# Fitting a helical minibinder to a bacterial glyoxalase

How does a small helical protein grip a surface made largely of loops, where charged side chains sit beside alanines, prolines and exposed backbone? This site on a bacterial glyoxalase poses that problem, because any polar group that a binder covers gives up its contact with water.

The target sequence: MTRIEHANITVPDLEAATAFLAVVAPDFVVRHEDRSSQGYRWRHVGNAQCYFALQEPQPGSEAAPALGRYAGVGVNHFGLEVSGLEAMMRRLDAEGYARSYPVQREPGRLRAYFYDRAGFEWELIEYSTDDPAQRYRYDS

The starting minibinder, 76 residues long: RKIYNVLAYLFNIKGRTLELYLEGNDEELKAIKKAYKKTLKYYGVTKEEVKEELKKYRKKYGDFLSDDEYEILMKL

In silico complex, binder last:
């Protein structure tokens, strides 16, 4: 059965993304990390099912800080299914993480959106059911 | 130097921040300002350093930072 096995993404700060994932995905571990022959660091962070292949921007890049997401072609955010999202939101608020969008309380699910310390956007989703017919409702 | 991580942060949040200013949403703006202070501390960078770098950036890469976005980032 086809599933997303990993996503390879360039992030502004590997430590910021890793620290955020440590809060919201406690079963994710740093599986491996290294420096490429081209000089950028990379890190695989995930569990037995899936992972993020995180990497730094290329060394010597004169790239401006990331262009605003949603304005150009590219990834806007990633969604992670989590448990205990109410408590997780309280912890993220207390640690001073900013929300990128108001919390969404919908039939059968709760969705929260946060920036990590480098401003990458993460979506967190908790479902109240395992029934596919109830998890992906579009009538709220 | 960690200044560029803070600039990346600001460029990622600038759209949301501008939206909140236009809405007059004081509660969410307080949360944005709190998070910005935490980010400055996390990277060991001062607001003054960021403002100077934003001025340089605007001269070099003006196409990526609108006048409105520049003004609201300078007010944080």

Every structure and every judgment about binding here comes from computation, not measurement. Each variant makes one change to the baseline, the best binder so far.

## Where the helices meet the loops

Can Y42K replace a ring on the binder's second helix that rests against target Arg117? The change is predicted to diminish binding sharply. No reliable pose emerges, perhaps because lysine removes a flat surface and brings positive charge near an arginine.

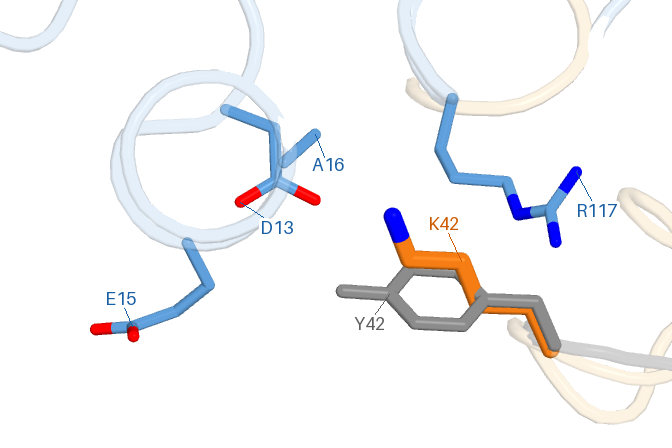
Y42K overlaid on the baseline pose near target Glu15, Ala16 and Arg117, with the old side chain gray, the new one orange and target residues blue. In every panel, a dashed line is a polar contact in that particular model; some don't hold up in repeat predictions, and the text doesn't count them.

What does Y9T do on the first helix, where Tyr9 lies across target Arg117, Ala118 and Gly119? The modelled interaction gets much weaker. The binder's placement becomes uncertain, and threonine is probably too short to cover this stretch.

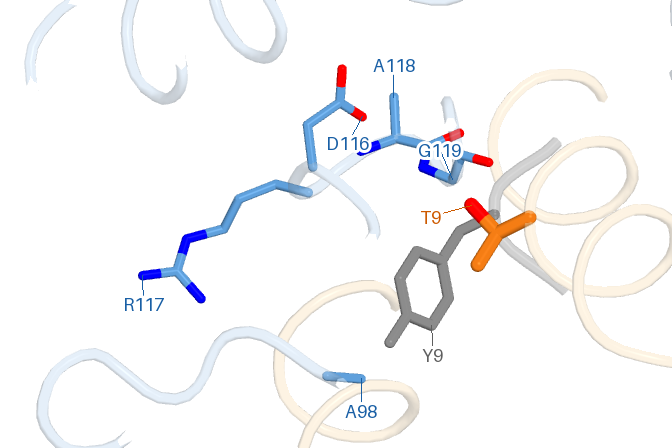
Y9T beside target Arg117, Ala118 and Gly119.

Does N5T matter, given that Asn5 on the first helix only grazes target Pro12 and Asp13? It is predicted to be neutral and is not kept. Thr5 still brushes Pro12, and contacts gained elsewhere bring no clear advantage.

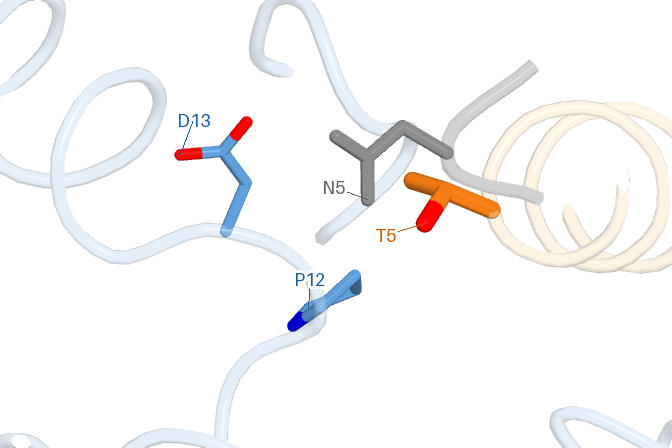
N5T near target Pro12 and Asp13.

What if A35L enlarges the second-helix alanine that touches target Ala98? By the model, this variant is far less likely to bind. It finds no convincing pose, which suggests that leucine needs more room than this spot offers.

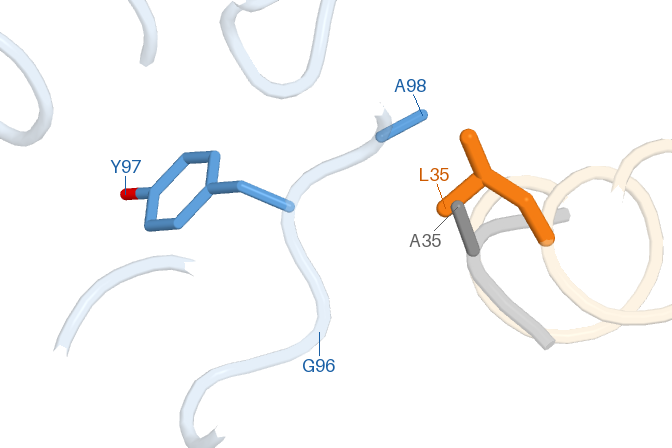
A35L with target Gly96, Tyr97 and Ala98.

How about Y43F, which removes the second-helix hydroxyl that hydrogen-bonds to target Asp13? Predicted binding hardly moves, and Tyr43 stays. Phe43 sits against target Asp13 and Ala118, so its packing, with new contacts from neighboring binder residues, may offset the lost bond.

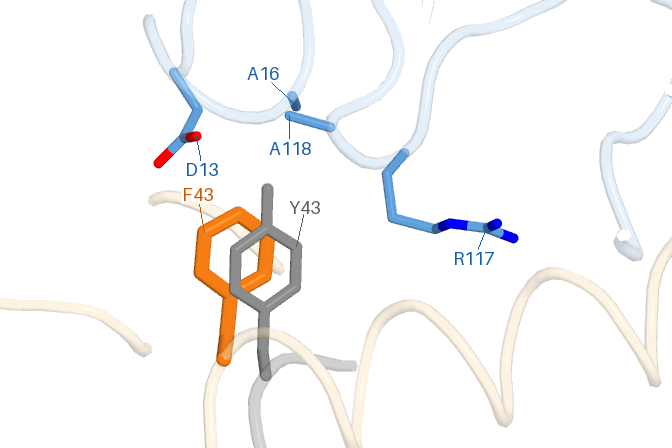
Y43F among target Asp13, Arg117 and Ala118.

On the first helix, Asn12 hydrogen-bonds to target Arg69 and the Ala118 backbone while touching Gly119. What happens with N12H? The change is predicted to be deleterious. The pose is unresolved, but a rigid ring may be unable to reproduce the amide's bonding geometry.

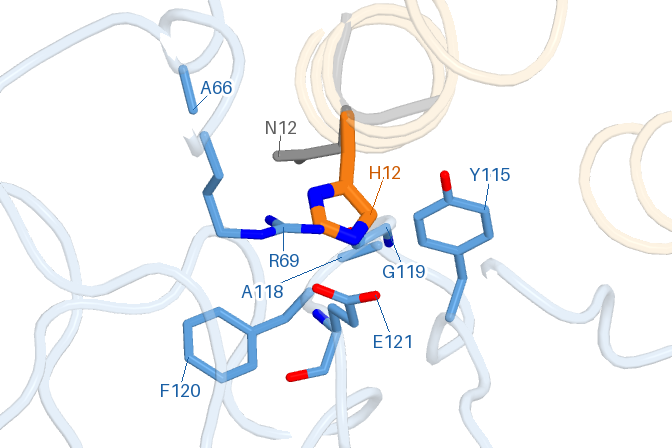
N12H overlaid on the baseline pose near target Arg69, Ala118 and Gly119.

## Along the second helix

What comes of Y42F, which strips the hydroxyl from the ring resting on target Arg117? It is predicted to boost binding greatly, and this variant becomes the baseline. Phe42 keeps Arg117 and adds target Glu15 and Ala16, while binder Lys34 bonds to the backbone of target Ala94 and touches Gly96. Without a hydroxyl that needs water or a partner, the ring plausibly settles closer to the target's helix.

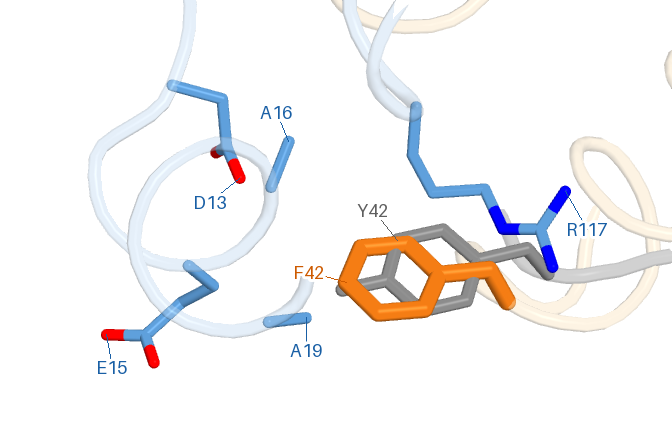
Y42F with target Glu15, Ala16 and Arg117.

Glu28, also on the binder's second helix, has no lasting contact with the target. What does E28M bring? The modelled interaction becomes far weaker. Met28 reaches target Arg99, Tyr101 and Pro102, and the first helix gains contacts, but binder Lys34 loses its bond to target Ala94. These contacts do not readily explain so large a drop.

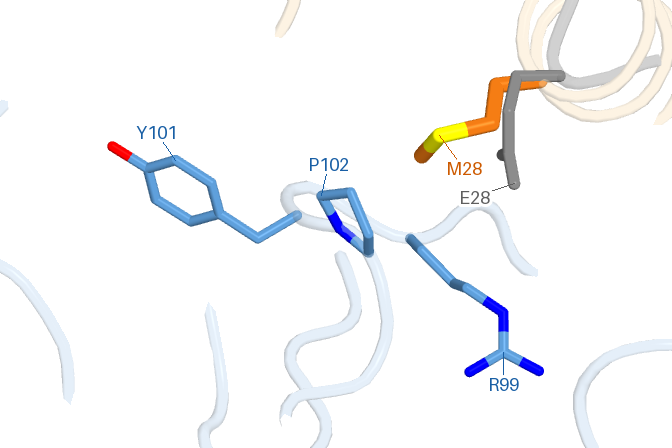
E28M next to target Arg99, Tyr101 and Pro102.

## Around the target's Ala118 and Ala98

How does Y9F affect the ring that spans target Arg117, Ala118 and Gly119? The change is predicted to be neutral, so the baseline keeps tyrosine. Phe9 still covers Arg117 and Ala118, and its backbone bonds to that of Ala118. The ring seems to matter more than the hydroxyl.

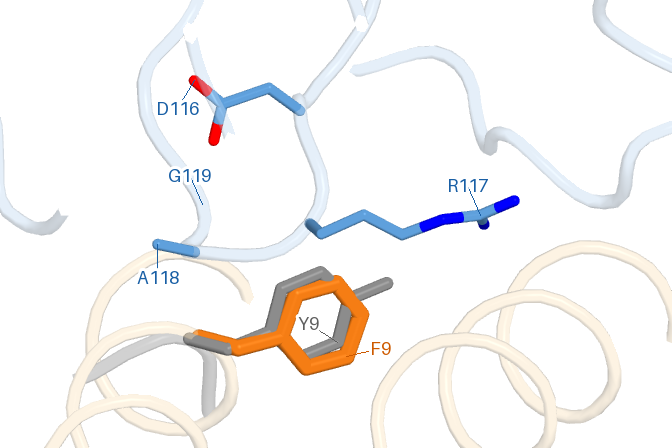
Y9F alongside target Arg117, Ala118 and Gly119.

In the current baseline, binder Asn12 bonds to the backbone of target Ala118 and touches Gly119. Can N12R serve instead? It is predicted to be strongly deleterious. Arg12 contacts target Pro12 and Gly119 but lacks the Ala118 bond, probably because its polar end lies too far out.

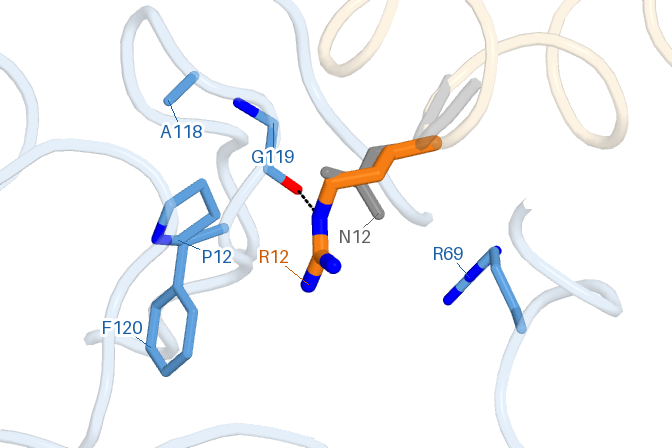
N12R near target Pro12, Ala118 and Gly119.

What about A35K, placing a flexible, charged chain where alanine now meets target Tyr97 and Ala98? The model makes this variant much less likely to bind. As with leucine, no dependable pose results, pointing to size as the shared problem.

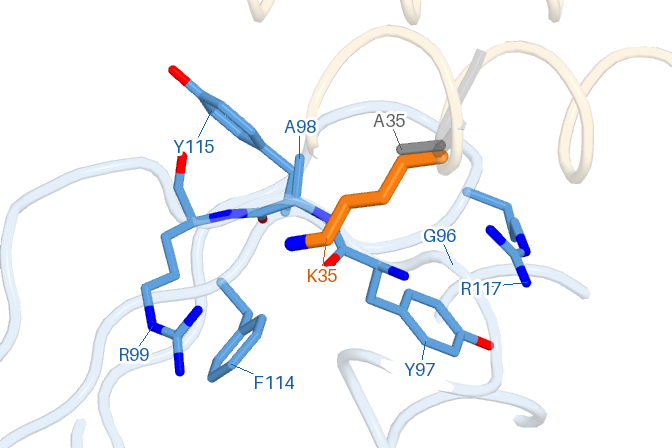
A35K overlaid on the baseline pose near target Tyr97, Ala98 and Arg117.

Would I13F suit the first-helix position where isoleucine leans on target Tyr115? It is predicted to diminish binding severely. The model cannot place the binder with confidence. Aromatic rings can pair well, but this one may not fit the available space.

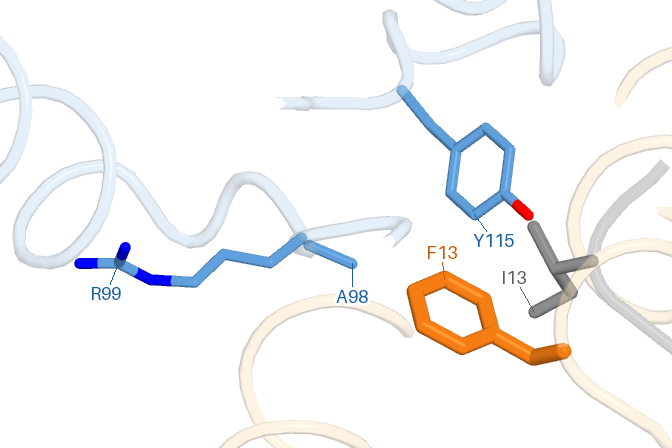
I13F beside target Ala98, Arg99 and Tyr115.

Could Y9R cover target Arg117, Ala118 and Gly119 as the tyrosine does? The modelled interaction weakens greatly. No clear pose remains, possibly because the ring is gone and a positive charge now approaches Arg117.

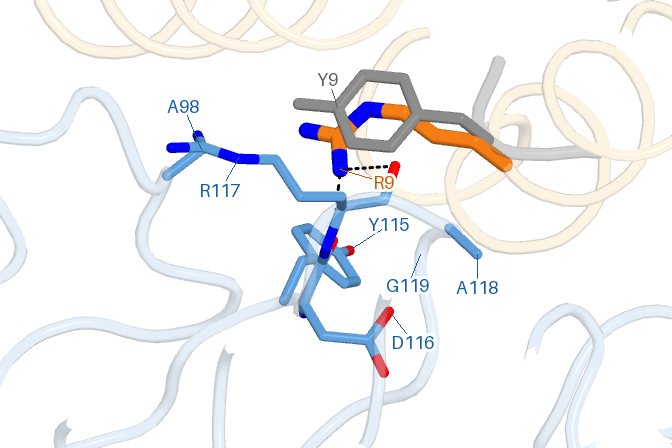
Y9R with target Asp116, Arg117, Ala118 and Gly119.

What if N12I puts hydrocarbon in place of the amide that bonds to target Ala118 and touches Gly119? The predicted effect is highly deleterious. Ile12 lies against target Tyr115 and Gly119, but its side chain cannot hydrogen-bond, and nonpolar contact appears to be a poor substitute.

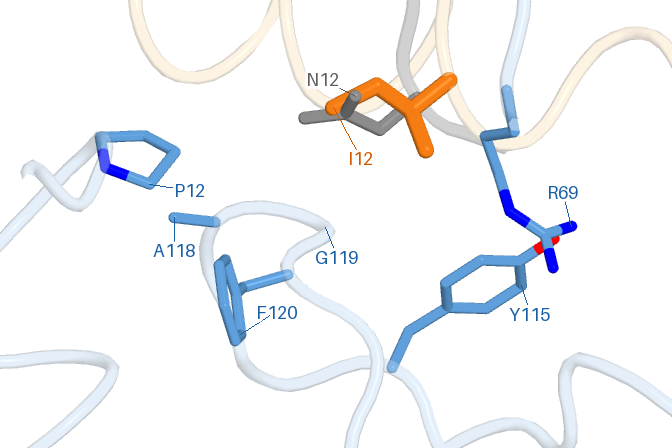
N12I among target Tyr115, Ala118 and Gly119.

## The Arg117 loop and its flanks

How does F42V fare, swapping the ring that meets target Glu15, Ala16 and Arg117 for a branched side chain? Binding becomes far less likely, by the model. Val42 only skims Arg117, and binder Asn12 and Lys34 lose hydrogen bonds to the target backbone. Being nonpolar is apparently insufficient here without the ring's reach.

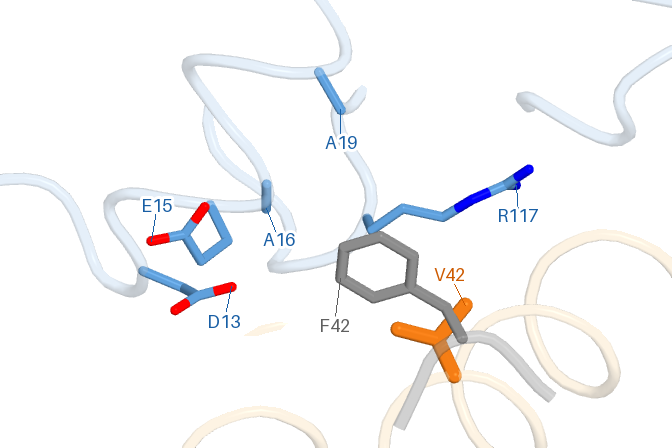
F42V near target Glu15, Ala16 and Arg117.

Can the amine introduced by N12K take over from the asparagine at target Ala118 and Gly119? This change is predicted to diminish binding steeply. Lys12 keeps Gly119 and makes a backbone-mediated hydrogen bond with target Tyr115, but the Ala118 bond disappears. Together, the substitutions here suggest that a short, precisely placed amide is what fits.

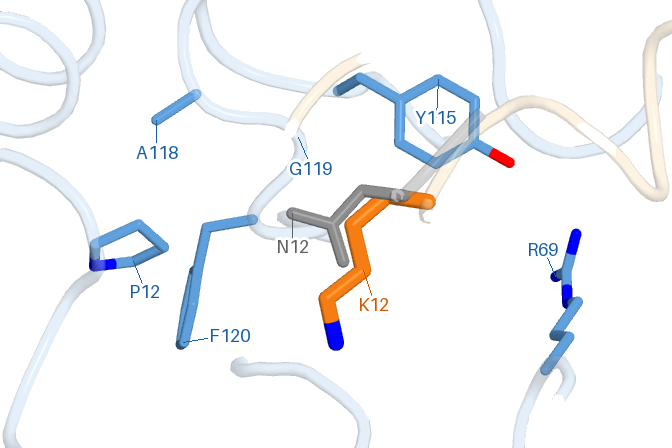
N12K beside target Tyr115, Ala118 and Gly119.

What follows from R16I, where the first helix's arginine lies against target Ser100 and Tyr115? The modelled interaction gets much weaker. Ile16 scarcely reaches Tyr115, and binder Asn12 trades its bond to target Ala118 for one with Tyr115. Arginine's length may help keep this helix seated.

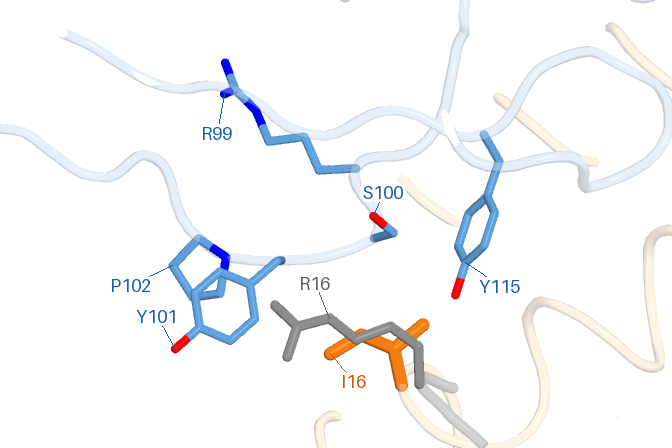
R16I with target Ser100, Tyr101 and Tyr115.

Does Y9Q let an amide stand in for the ring over target Arg117, Ala118 and Gly119? It is predicted to be very deleterious. The binding arrangement is left uncertain, as with threonine and arginine, strengthening the inference that this position needs an aromatic face.

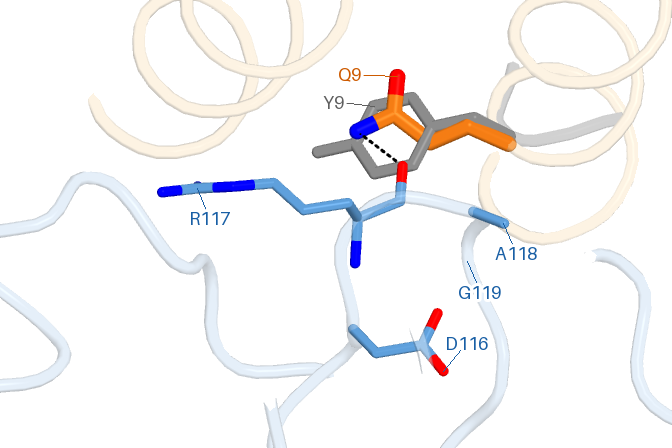
Y9Q next to target Arg117, Ala118 and Gly119.

What does A8T do on the first helix, where alanine lightly brushes target Pro12 and Ala118? It is predicted to be beneficial and joins the baseline. Thr8 makes firmer contact with Pro12, binder Tyr4 bonds to the backbone of target Ala63, and binder Asn12 gains a backbone-mediated bond with target Arg69. The slightly larger side chain probably fills a gap beside the proline.

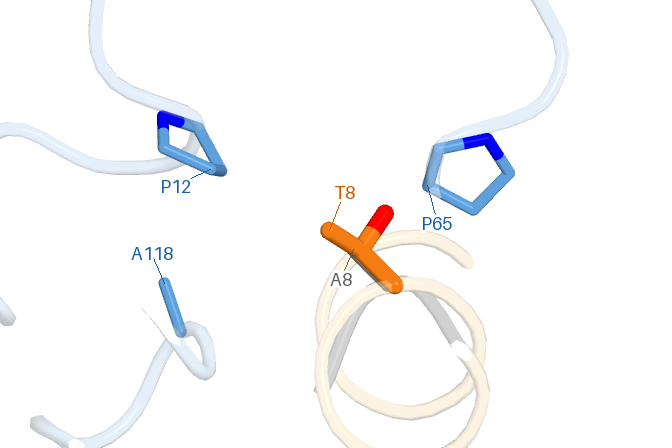
A8T near target Pro12, Pro65 and Ala118.

## The interface as a whole

The best design carries Y42F and A8T and, by the model, is far more likely to bind than the starting one, with a confidently predicted interface.

Its sequence: RKIYNVLTYLFNIKGRTLELYLEGNDEELKAIKKAYKKTLKFYGVTKEEVKEELKKYRKKYGDFLSDDEYEILMKL

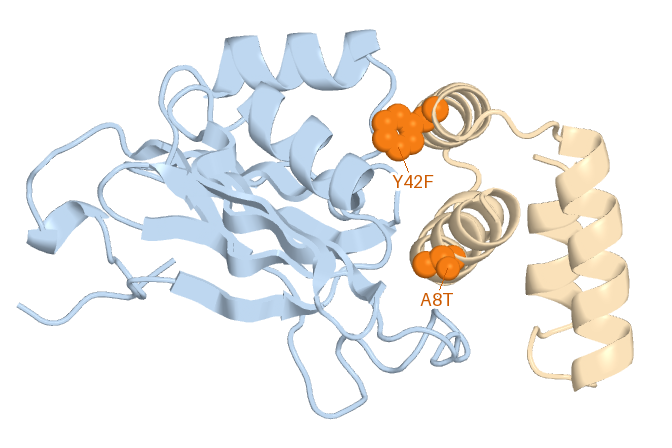
The final complex, with the target pale blue, the binder pale orange and the side chains that differ from the start as orange spheres.

The predictions favor a binder that surrounds the target's stretch from Tyr115 to Gly119. On the binder's first helix, that means an aromatic ring at position 9, asparagine at 12 to bond with the target backbone, isoleucine at 13 and a long arginine at 16. Threonine at 8 is preferred to alanine against target Pro12.

On the second helix, they favor phenylalanine at 42, bridging target Glu15, Ala16 and Arg117, and a small alanine at 35. Position 43 accepts tyrosine or phenylalanine, much as position 5 on the first helix accepts asparagine or threonine.

The changes to avoid, by these predictions, are removing the rings at 9 and 42, replacing Asn12, enlarging 13 or 35, shortening 16, and putting methionine at 28, where added contact comes with weaker modelled binding.